# Designing a minibinder against a plasmid maintenance system killer protein

The target was the plasmid maintenance system killer protein from Actinomycetes.

Target sequence: MIQSFGARETEELFVRGYARRWHPQLCVAATRKLSILDAASSMQDLAAIQSLRLEKLAGKREGTWSIRVNKQWRIVFQWGIDGPEGVELSDYHA

Starting binder: QLSEEQILEALRRNVKLFPLILDDEESDKELVRFAADVTVKYMKGVQELGYDISDYIKEIEEAAEKLDREELKNLVYEILKEHKEVLEQ

Modelled complex:
């Protein structure tokens, strides 16, 4: 299960299924992917789902991963001891 | 360790999510099987807590093996219909 969020707006989106920051279509798609992430028991679960496009991010935070929401958006996170941590909806090209 | 409320909320989320996955043309076979496995997991969890929830587990498992999206959708809607009091919170 998701243990923490990297942004308050992402937490609002997961809990409520919508947030004013994002268009309704993005809220629906992202909430779907957040629910999949919440349900995963391991990185192997995520890696087995080709359509998630699980990807290790280059850069500043060791162990940061992403799954695809659509061509413009992804969910970034770390896999902690008890599950996904620092979960955040992020612009793919940011 | 998940609480009773967390298990119930997880089942509610997953039974509402599953039809949306099934209707999405971009959902691959691995995602459909994952969603079925998670739904079964939380159905078993709710039954172990003593809730009277329908026993569609074997039917979901069989339909998921066949990737029978229509049967899976029918099963999930039957579960939602029969157990509104538990699943509609």
């Amino acid at each position: 299960m998701i243990q923490s969020f990297g942004a308050r707006e992402t937490e609002e989106l997961f809990v409520r299924g919508y947030a004013r920051r994002w268009h309704p279509q993005l809220c629906v798609a992202a909430t779907r992917k957040l629910s999949i992430l919440d349900a995963a028991s391991s990185m192997q679960d995520l890696a087995a789902i080709q359509s998630l496009r699980l990807e290790k991010l280059a850069g500043k935070r060791e162990g940061t991963w992403s799954i695809r929401v659509n061509k413009q958006w992804r969910i970034v996170f770390q896999w902690g001891i008890d599950g996904p941590e620092g979960v955040e909806l992020s612009d793919y090209h940011a | 360790q998940l609480s009773e409320e967390q298990i119930l909320e997880a089942l509610r989320r997953n039974v509402k999510l599953f039809p949306l996955i099934l209707d999405d043309e971009e959902s691959d076979k691995e995602l459909v099987r994952f969603a079925a496995d998670v739904t079964v997991k939380y159905m078993k969890g709710v039954q172990e807590l003593g809730y009277d929830i329908s026993d569609y587990i074997k039917e979901i498992e069989e339909a998921a093996e066949k990737l029978d999206r229509e049967e899976l959708k029918n099963l999930v809607y039957e579960i939602l219909k029969e157990h509104k009091e538990v699943l509609e919170q």

All structures here were computed rather than measured, so every effect on binding is a prediction.

## Trial 1

The binder's mutations were D to E at position 28 and E to A at position 30. D28, in a loop, had hydrogen-bonded to target S51, while E30, on helix 2, lay against target A48 and I49. The resulting complex was predicted to be tighter than the starting one, and this variant became the current lead.

E28 kept the S51 bonds, added one to the target's Q50 backbone and rested on I49 and Q50. A30 only grazed the target. Glutamate's extra reach probably helped, though neither mutation was tested alone.

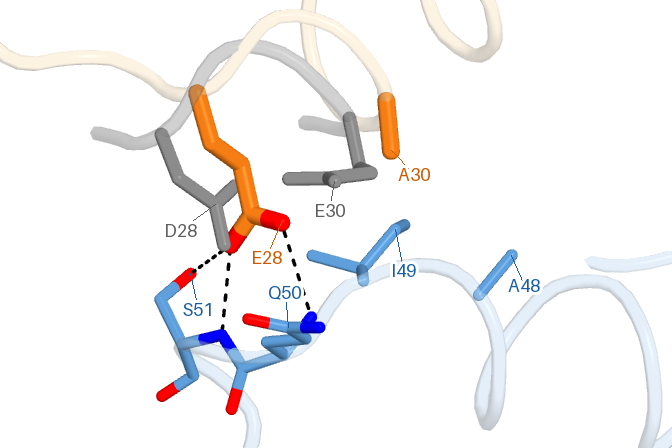
D to E at position 28 and E to A at position 30 beside target A48 to S51, with old side chains gray, new ones orange and target residues blue. Here and below, any dashes link polar atoms that lie close in one sampled model; the description keeps to bonds found in a majority of the models.

## Trial 2

L to E at position 17 and L to F at position 31 replaced leucines touching target R32 (L17) and target I36 and I49 (L31). Versus the current lead, this was probably a much weaker binder, and it was dropped. No reliable placement emerged, leaving charge or bulk near hydrophobic I36 as conjectures.

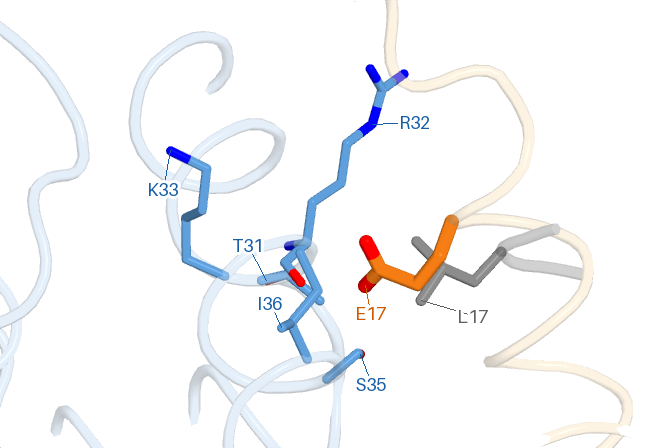
L to E at position 17 near target R32, S35 and I36, overlaid on the earlier pose.

## Trial 3

This trial combined A to V at position 10, E to H at 28, F to W at 34 and K to S at 41. A10 had no steady contact, E28 held target I49 to S51, F34 covered target I36, A39, A40, D45 and I49, and K41 hydrogen-bonded to target S41. The prediction was that these mutations greatly weakened binding, so none was kept. The model could not dock the variant convincingly, perhaps because two central contacts changed together.

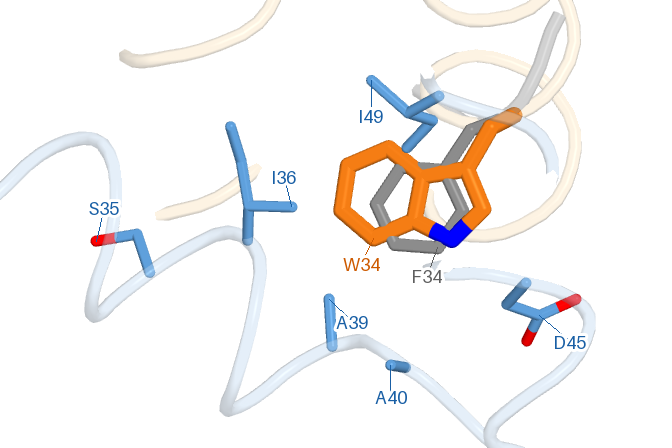
F to W at position 34 among target I36, A39, A40 and I49, overlaid on the earlier pose.

## Trial 4

Next came N to L at position 14, L to Y at 17, F to Y at 34 and V to D at 38. N14 had brushed target A39, V38 rested on it, L17 met target R32, and F34 covered the neighboring patch. The variant showed a large predicted affinity loss and was discarded. Its pose was uncertain, but burying a hydroxyl and a carboxylate against mostly nonpolar surface could be costly.

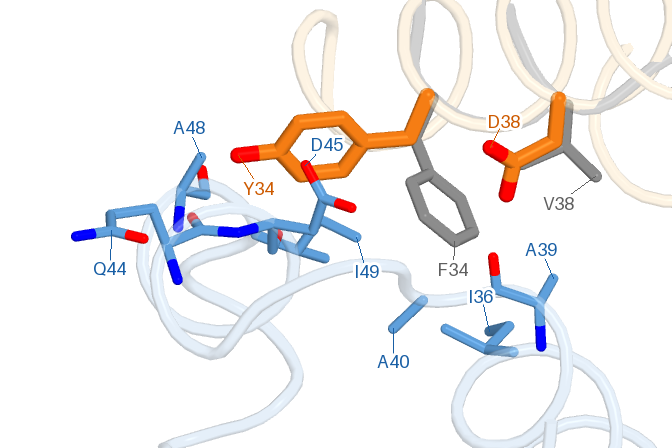
F to Y at position 34 and V to D at 38 near target A39, A40 and D45, overlaid on the earlier pose.

## Trial 5

L to A at position 20 shortened a side chain touching target R32, and E to H at 28 replaced the partner of target Q50 and S51. The complex was expected to be far looser, so the current lead stayed. No dependable pose appeared. Histidine may not reproduce the carboxylate's bonds to backbone NH groups.

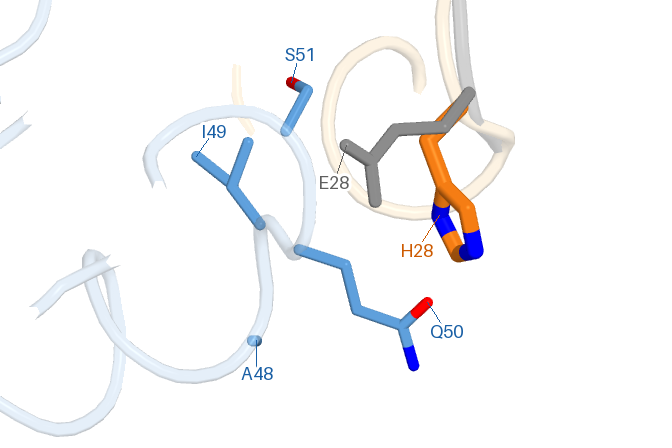
E to H at position 28 beside target A48 to S51, overlaid on the earlier pose.

## Trial 6

E to A at position 28 and K to F at 41 removed side chains bonded to target Q50 and S51 (E28) and target S41 (K41). Versus the current lead, this was probably a far weaker binder, and it was set aside. The binding geometry was unresolved, though neither replacement side chain can form conventional hydrogen bonds.

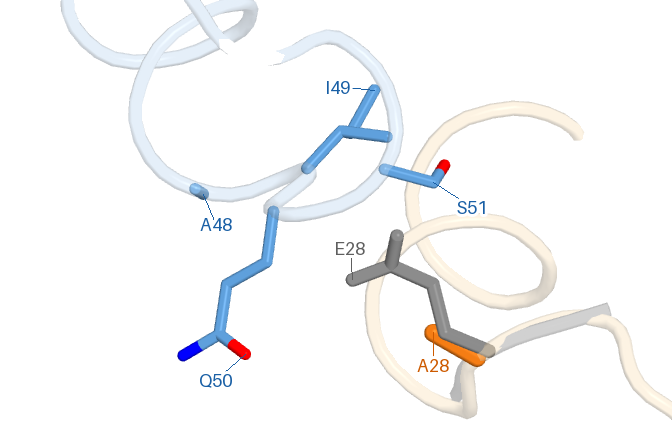
E to A at position 28 beside target A48 to S51, overlaid on the earlier pose.

## Trial 7

L to M at position 20 and L to Y at 31 altered residues touching target R32 and target I36 and I49, respectively. My guess was that they sharply weakened binding, and neither was retained. The model found no convincing arrangement. As in trial 2, a ring at position 31 may have fitted poorly against the isoleucines.

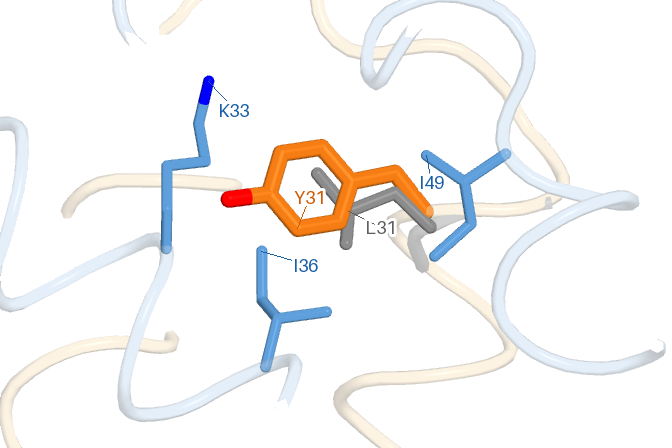
L to Y at position 31 near target K33, I36 and I49.

## Trial 8

The mutations were A to Q at position 10, which lacked a steady contact, and Y to S at 42, which skimmed target M1. The variant showed a predicted affinity gain and became the current lead.

Q10 now lay against target M1, S42 made no lasting contact, and binder L17 gained packing on target I36. Glutamine's reach may have seated helix 1 better, although removing the tyrosine could also have contributed.

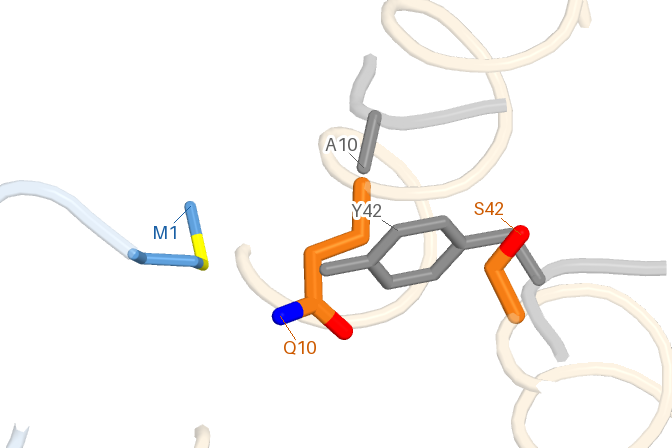
A to Q at position 10 and Y to S at 42 near target M1.

## Trial 9

This trial joined Q to I at position 10, R to Y at 13, N to R at 14 and E to Q at 28. The old residues touched target M1, F14, A39 (lightly) and I49 to S51, respectively. The complex was likely far looser, and the mutations were dropped. Without a trustworthy pose, the lost charge at position 28 was just one suspect.

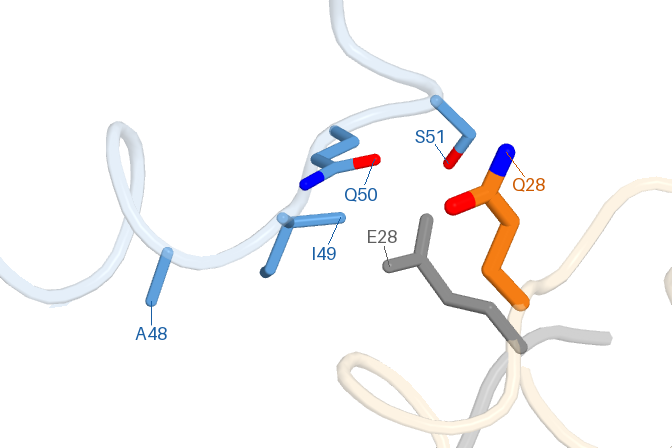
E to Q at position 28 beside target A48 to S51.

## Trial 10

The mutations were L to V at position 2, Q to A at 6, E to L at 28 and K to E at 41. L2 and Q6 had touched target M1, E28 bonded to target Q50 and S51, and K41 to target S41. Versus the current lead, this was probably a much weaker binder, and it was abandoned. Its placement was unclear, but leucine cannot supply glutamate's hydrogen bonds.

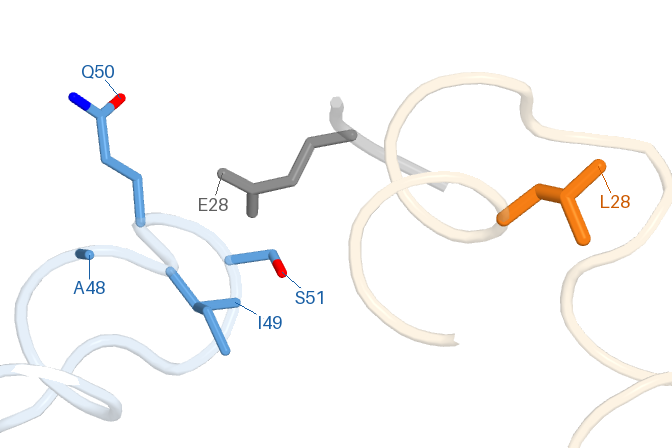
E to L at position 28 beside target A48 to S51, overlaid on the earlier pose.

## Trial 11

Q to E at position 6 and E to D at 28 changed partners of target M1 and target I49 to S51. F to Y at 18 and L to S at 67 changed residues without steady target contacts. The set was predicted to weaken binding greatly and was not kept.

E6 left target M1, and D28 retained only a bond to target S51. Binder R13 lost target F14, while binder D24 gained packing on target R32. Aspartate seemed too short to span the target loop.

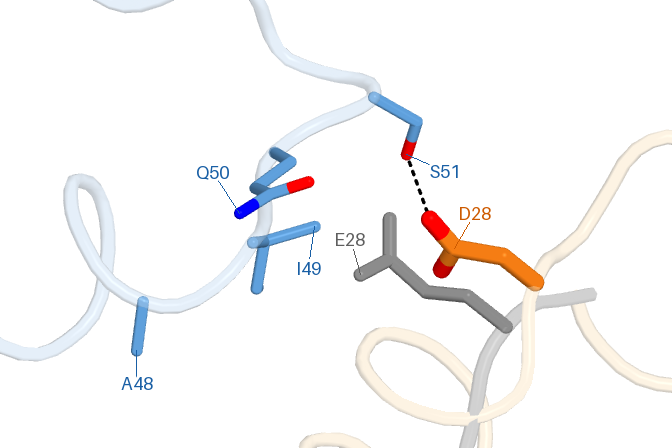
E to D at position 28 beside target A48 to S51.

## Trial 12

E to A at position 28 removed the side chain holding target I49 to S51, and A to F at 30 enlarged one grazing target A48 and I49. A large predicted affinity loss followed, leaving the current lead unchanged. No credible pose formed. Lost hydrogen bonds, crowding or both could have been responsible.

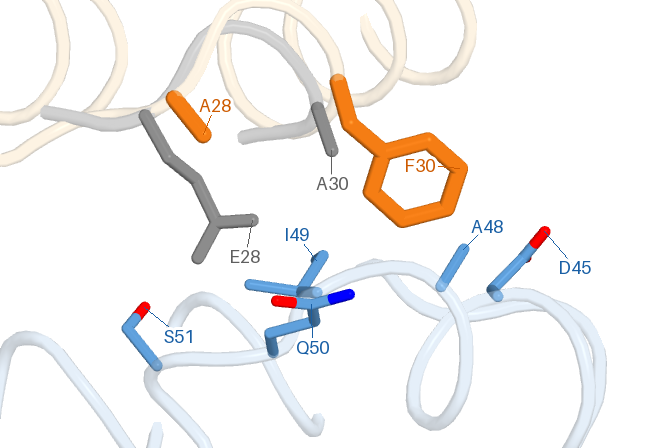
E to A at position 28 and A to F at 30 near target D45 and A48 to S51, overlaid on the earlier pose.

## Trial 13

L to Y at position 2 and L to F at 31 replaced leucines on target M1 and on target I36 and I49. The modeled complex was far looser, and the variant was dropped.

F31 additionally reached target L52, and Y2 only brushed target M1 and D82. The binder shifted, and its Q6, R13 and L17 lost packing on target M1, F14 and I36. The larger rings may have pried helix 1 away.

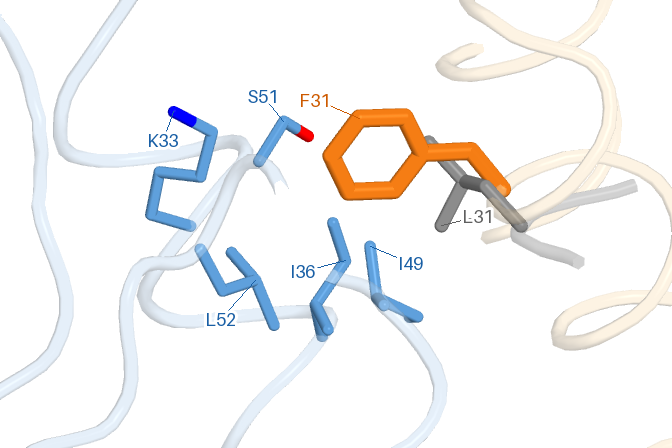
L to F at position 31 near target I36, I49 and L52.

## Trial 14

L to A at position 17 and E to D at 28 shortened residues on target S35 and I36 and on target I49 to S51. Versus the current lead, this was probably the weaker binder, so it was not kept.

A17 merely skimmed target S35, and D28 engaged only target S51. Binder Q6 and K41 also lost contacts. New packing by binder I21, D24 and A30 apparently did not compensate for the reduced reach.

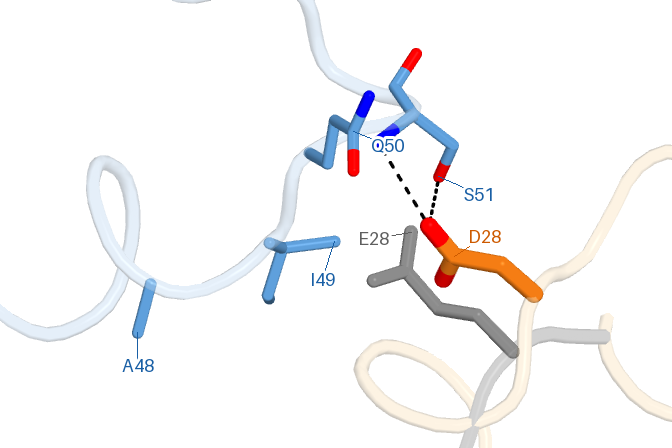
E to D at position 28 beside target A48 to S51.

## Trial 15

This trial combined L to F at position 17, A to V at 30, F to I at 34 and V to A at 38. L17 had met target S35 and I36, A30 grazed target A48 and I49, F34 covered the patch around target A40, and V38 touched target A39. The mutations were expected to weaken binding and were discarded.

F17 and A38 kept their partners and V30 packed more closely, but I34 lost target I36 and A40. Binder L31 lost target I49, and Q6 and K41 also disengaged. Isoleucine probably could not replace the ring's broad coverage.

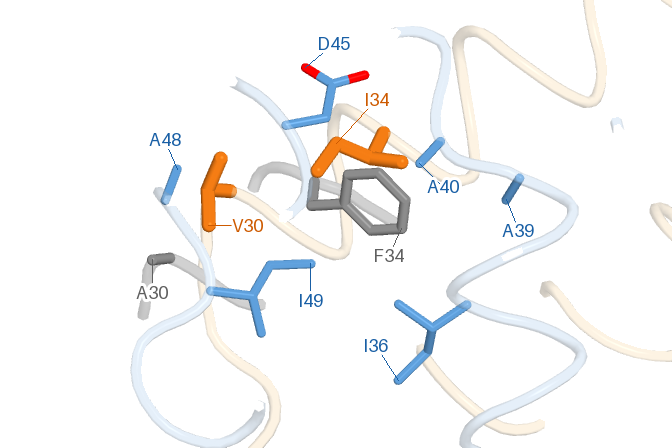
F to I at position 34 and A to V at 30 near target I36, A40, A48 and I49.

## Trial 16

R to H at position 13 and L to F at 17 changed partners of target F14 and of target S35 and I36. The variant showed a large predicted affinity loss and was left behind.

H13 traded target F14 for a hydrogen bond and packing with target S35. F17 kept its partners, while binder Q6 lost target M1. Arginine's length may have been needed to reach the aromatic ring.

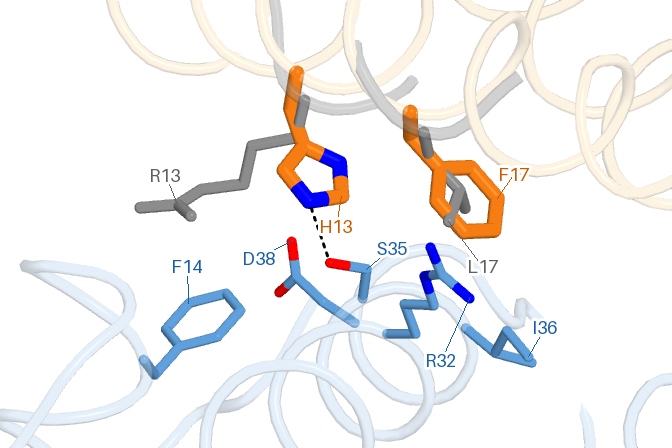
L to F at position 17 and R to H at 13 near target F14, S35 and I36.

## Trial 17

L to D at position 20 replaced a residue now only brushing target R32. With it came E to P at 25, L to I at 80 and V to I at 86, all without steady target contacts. The complex was likely tighter, and this variant became the current lead.

D20 formed a salt bridge with target R32, the other mutated residues stayed off the target, and binder K41 lost its hydrogen bond. Charge pairing was the plausible cause, though effects on the binder's fold could not be excluded.

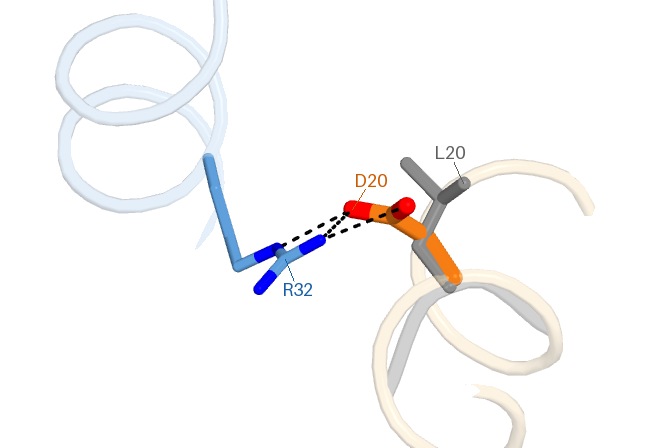
L to D at position 20 beside target R32.

## Trial 18

Q to F at position 10 and A to V at 30 altered residues resting on target M1 and grazing target A48 and I49. Versus the current lead, this was probably a much weaker binder, and it was dropped.

F10 touched target M1 and A39, V30 packed on target A48, and binder K41 regained its bond. These added contacts did not explain the result.

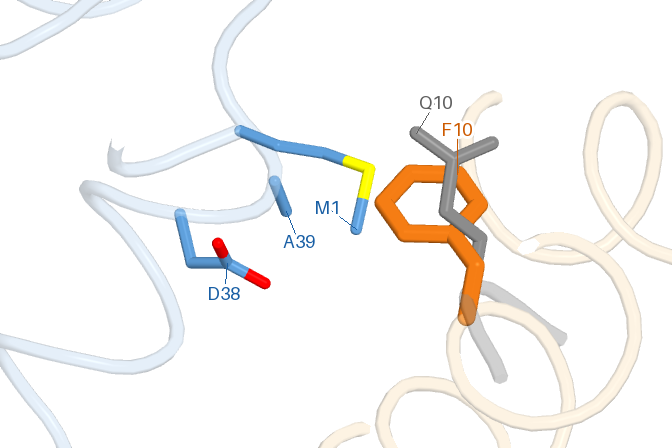
Q to F at position 10 near target M1, D38 and A39.

## Trial 19

Q to E at position 10 and F to M at 34 changed the partner of target M1 and the ring covering the patch around target A40. The pair was predicted to weaken binding greatly, and neither was kept.

E10 scarcely reached target M1, and M34 retained only target A40 and D45. Binder S27 gained a hydrogen bond to target R32, and A30 packed on target A48. The lost hydrophobic coverage probably outweighed both.

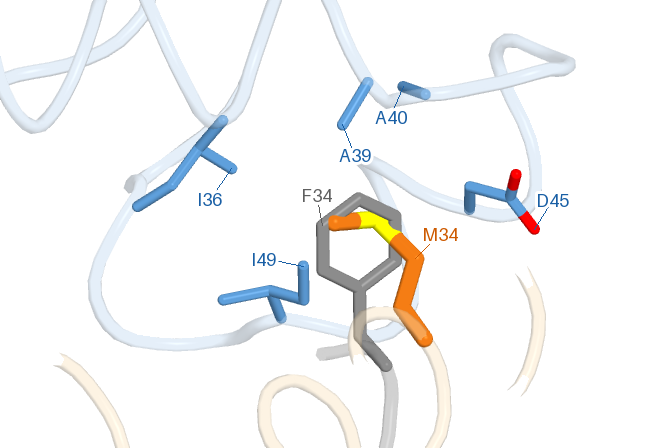
F to M at position 34 among target I36, A39, A40, D45 and I49.

## The best design

The best design came from trial 17 and carried the mutations of trials 1, 8 and 17. It had a confidently modeled interface and was predicted to bind far better than the start.

Final binder: QLSEEQILEQLRRNVKLFPDILDDPESEKALVRFAADVTVKSMKGVQELGYDISDYIKEIEEAAEKLDREELKNLVYEIIKEHKEILEQ

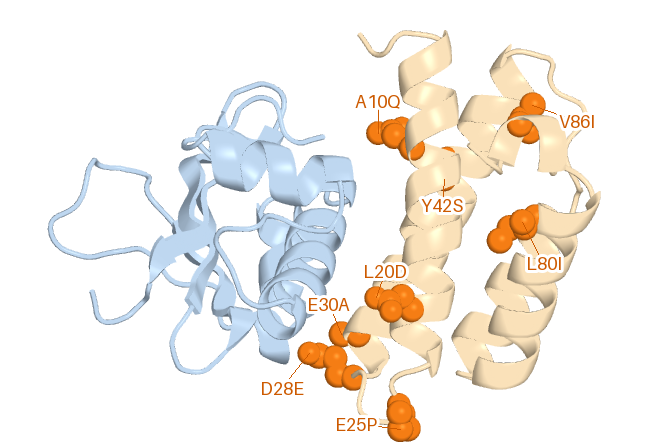
The final complex, with the target pale blue, the binder pale orange and side chains differing from the start as orange spheres.

## What the predictions favor

Because mutations always came in groups, these preferences are inferences. The predictions favored a hydrophobic center, with binder F34, L31, L17 and V38 covering target I36, A39, A40 and I49. Around it, they favored glutamate at binder position 28 for target Q50 and S51, and aspartates at 20 and 24 for target R32. Binder R13 reached target F14, while L2, Q6 and Q10 gathered around target M1.

The predictions argued against rings at binder positions 17 and 31 and anything larger than alanine at 30. Every replacement tried for E28 or F34 also accompanied weaker predicted binding, so even similar side chains are best treated cautiously there.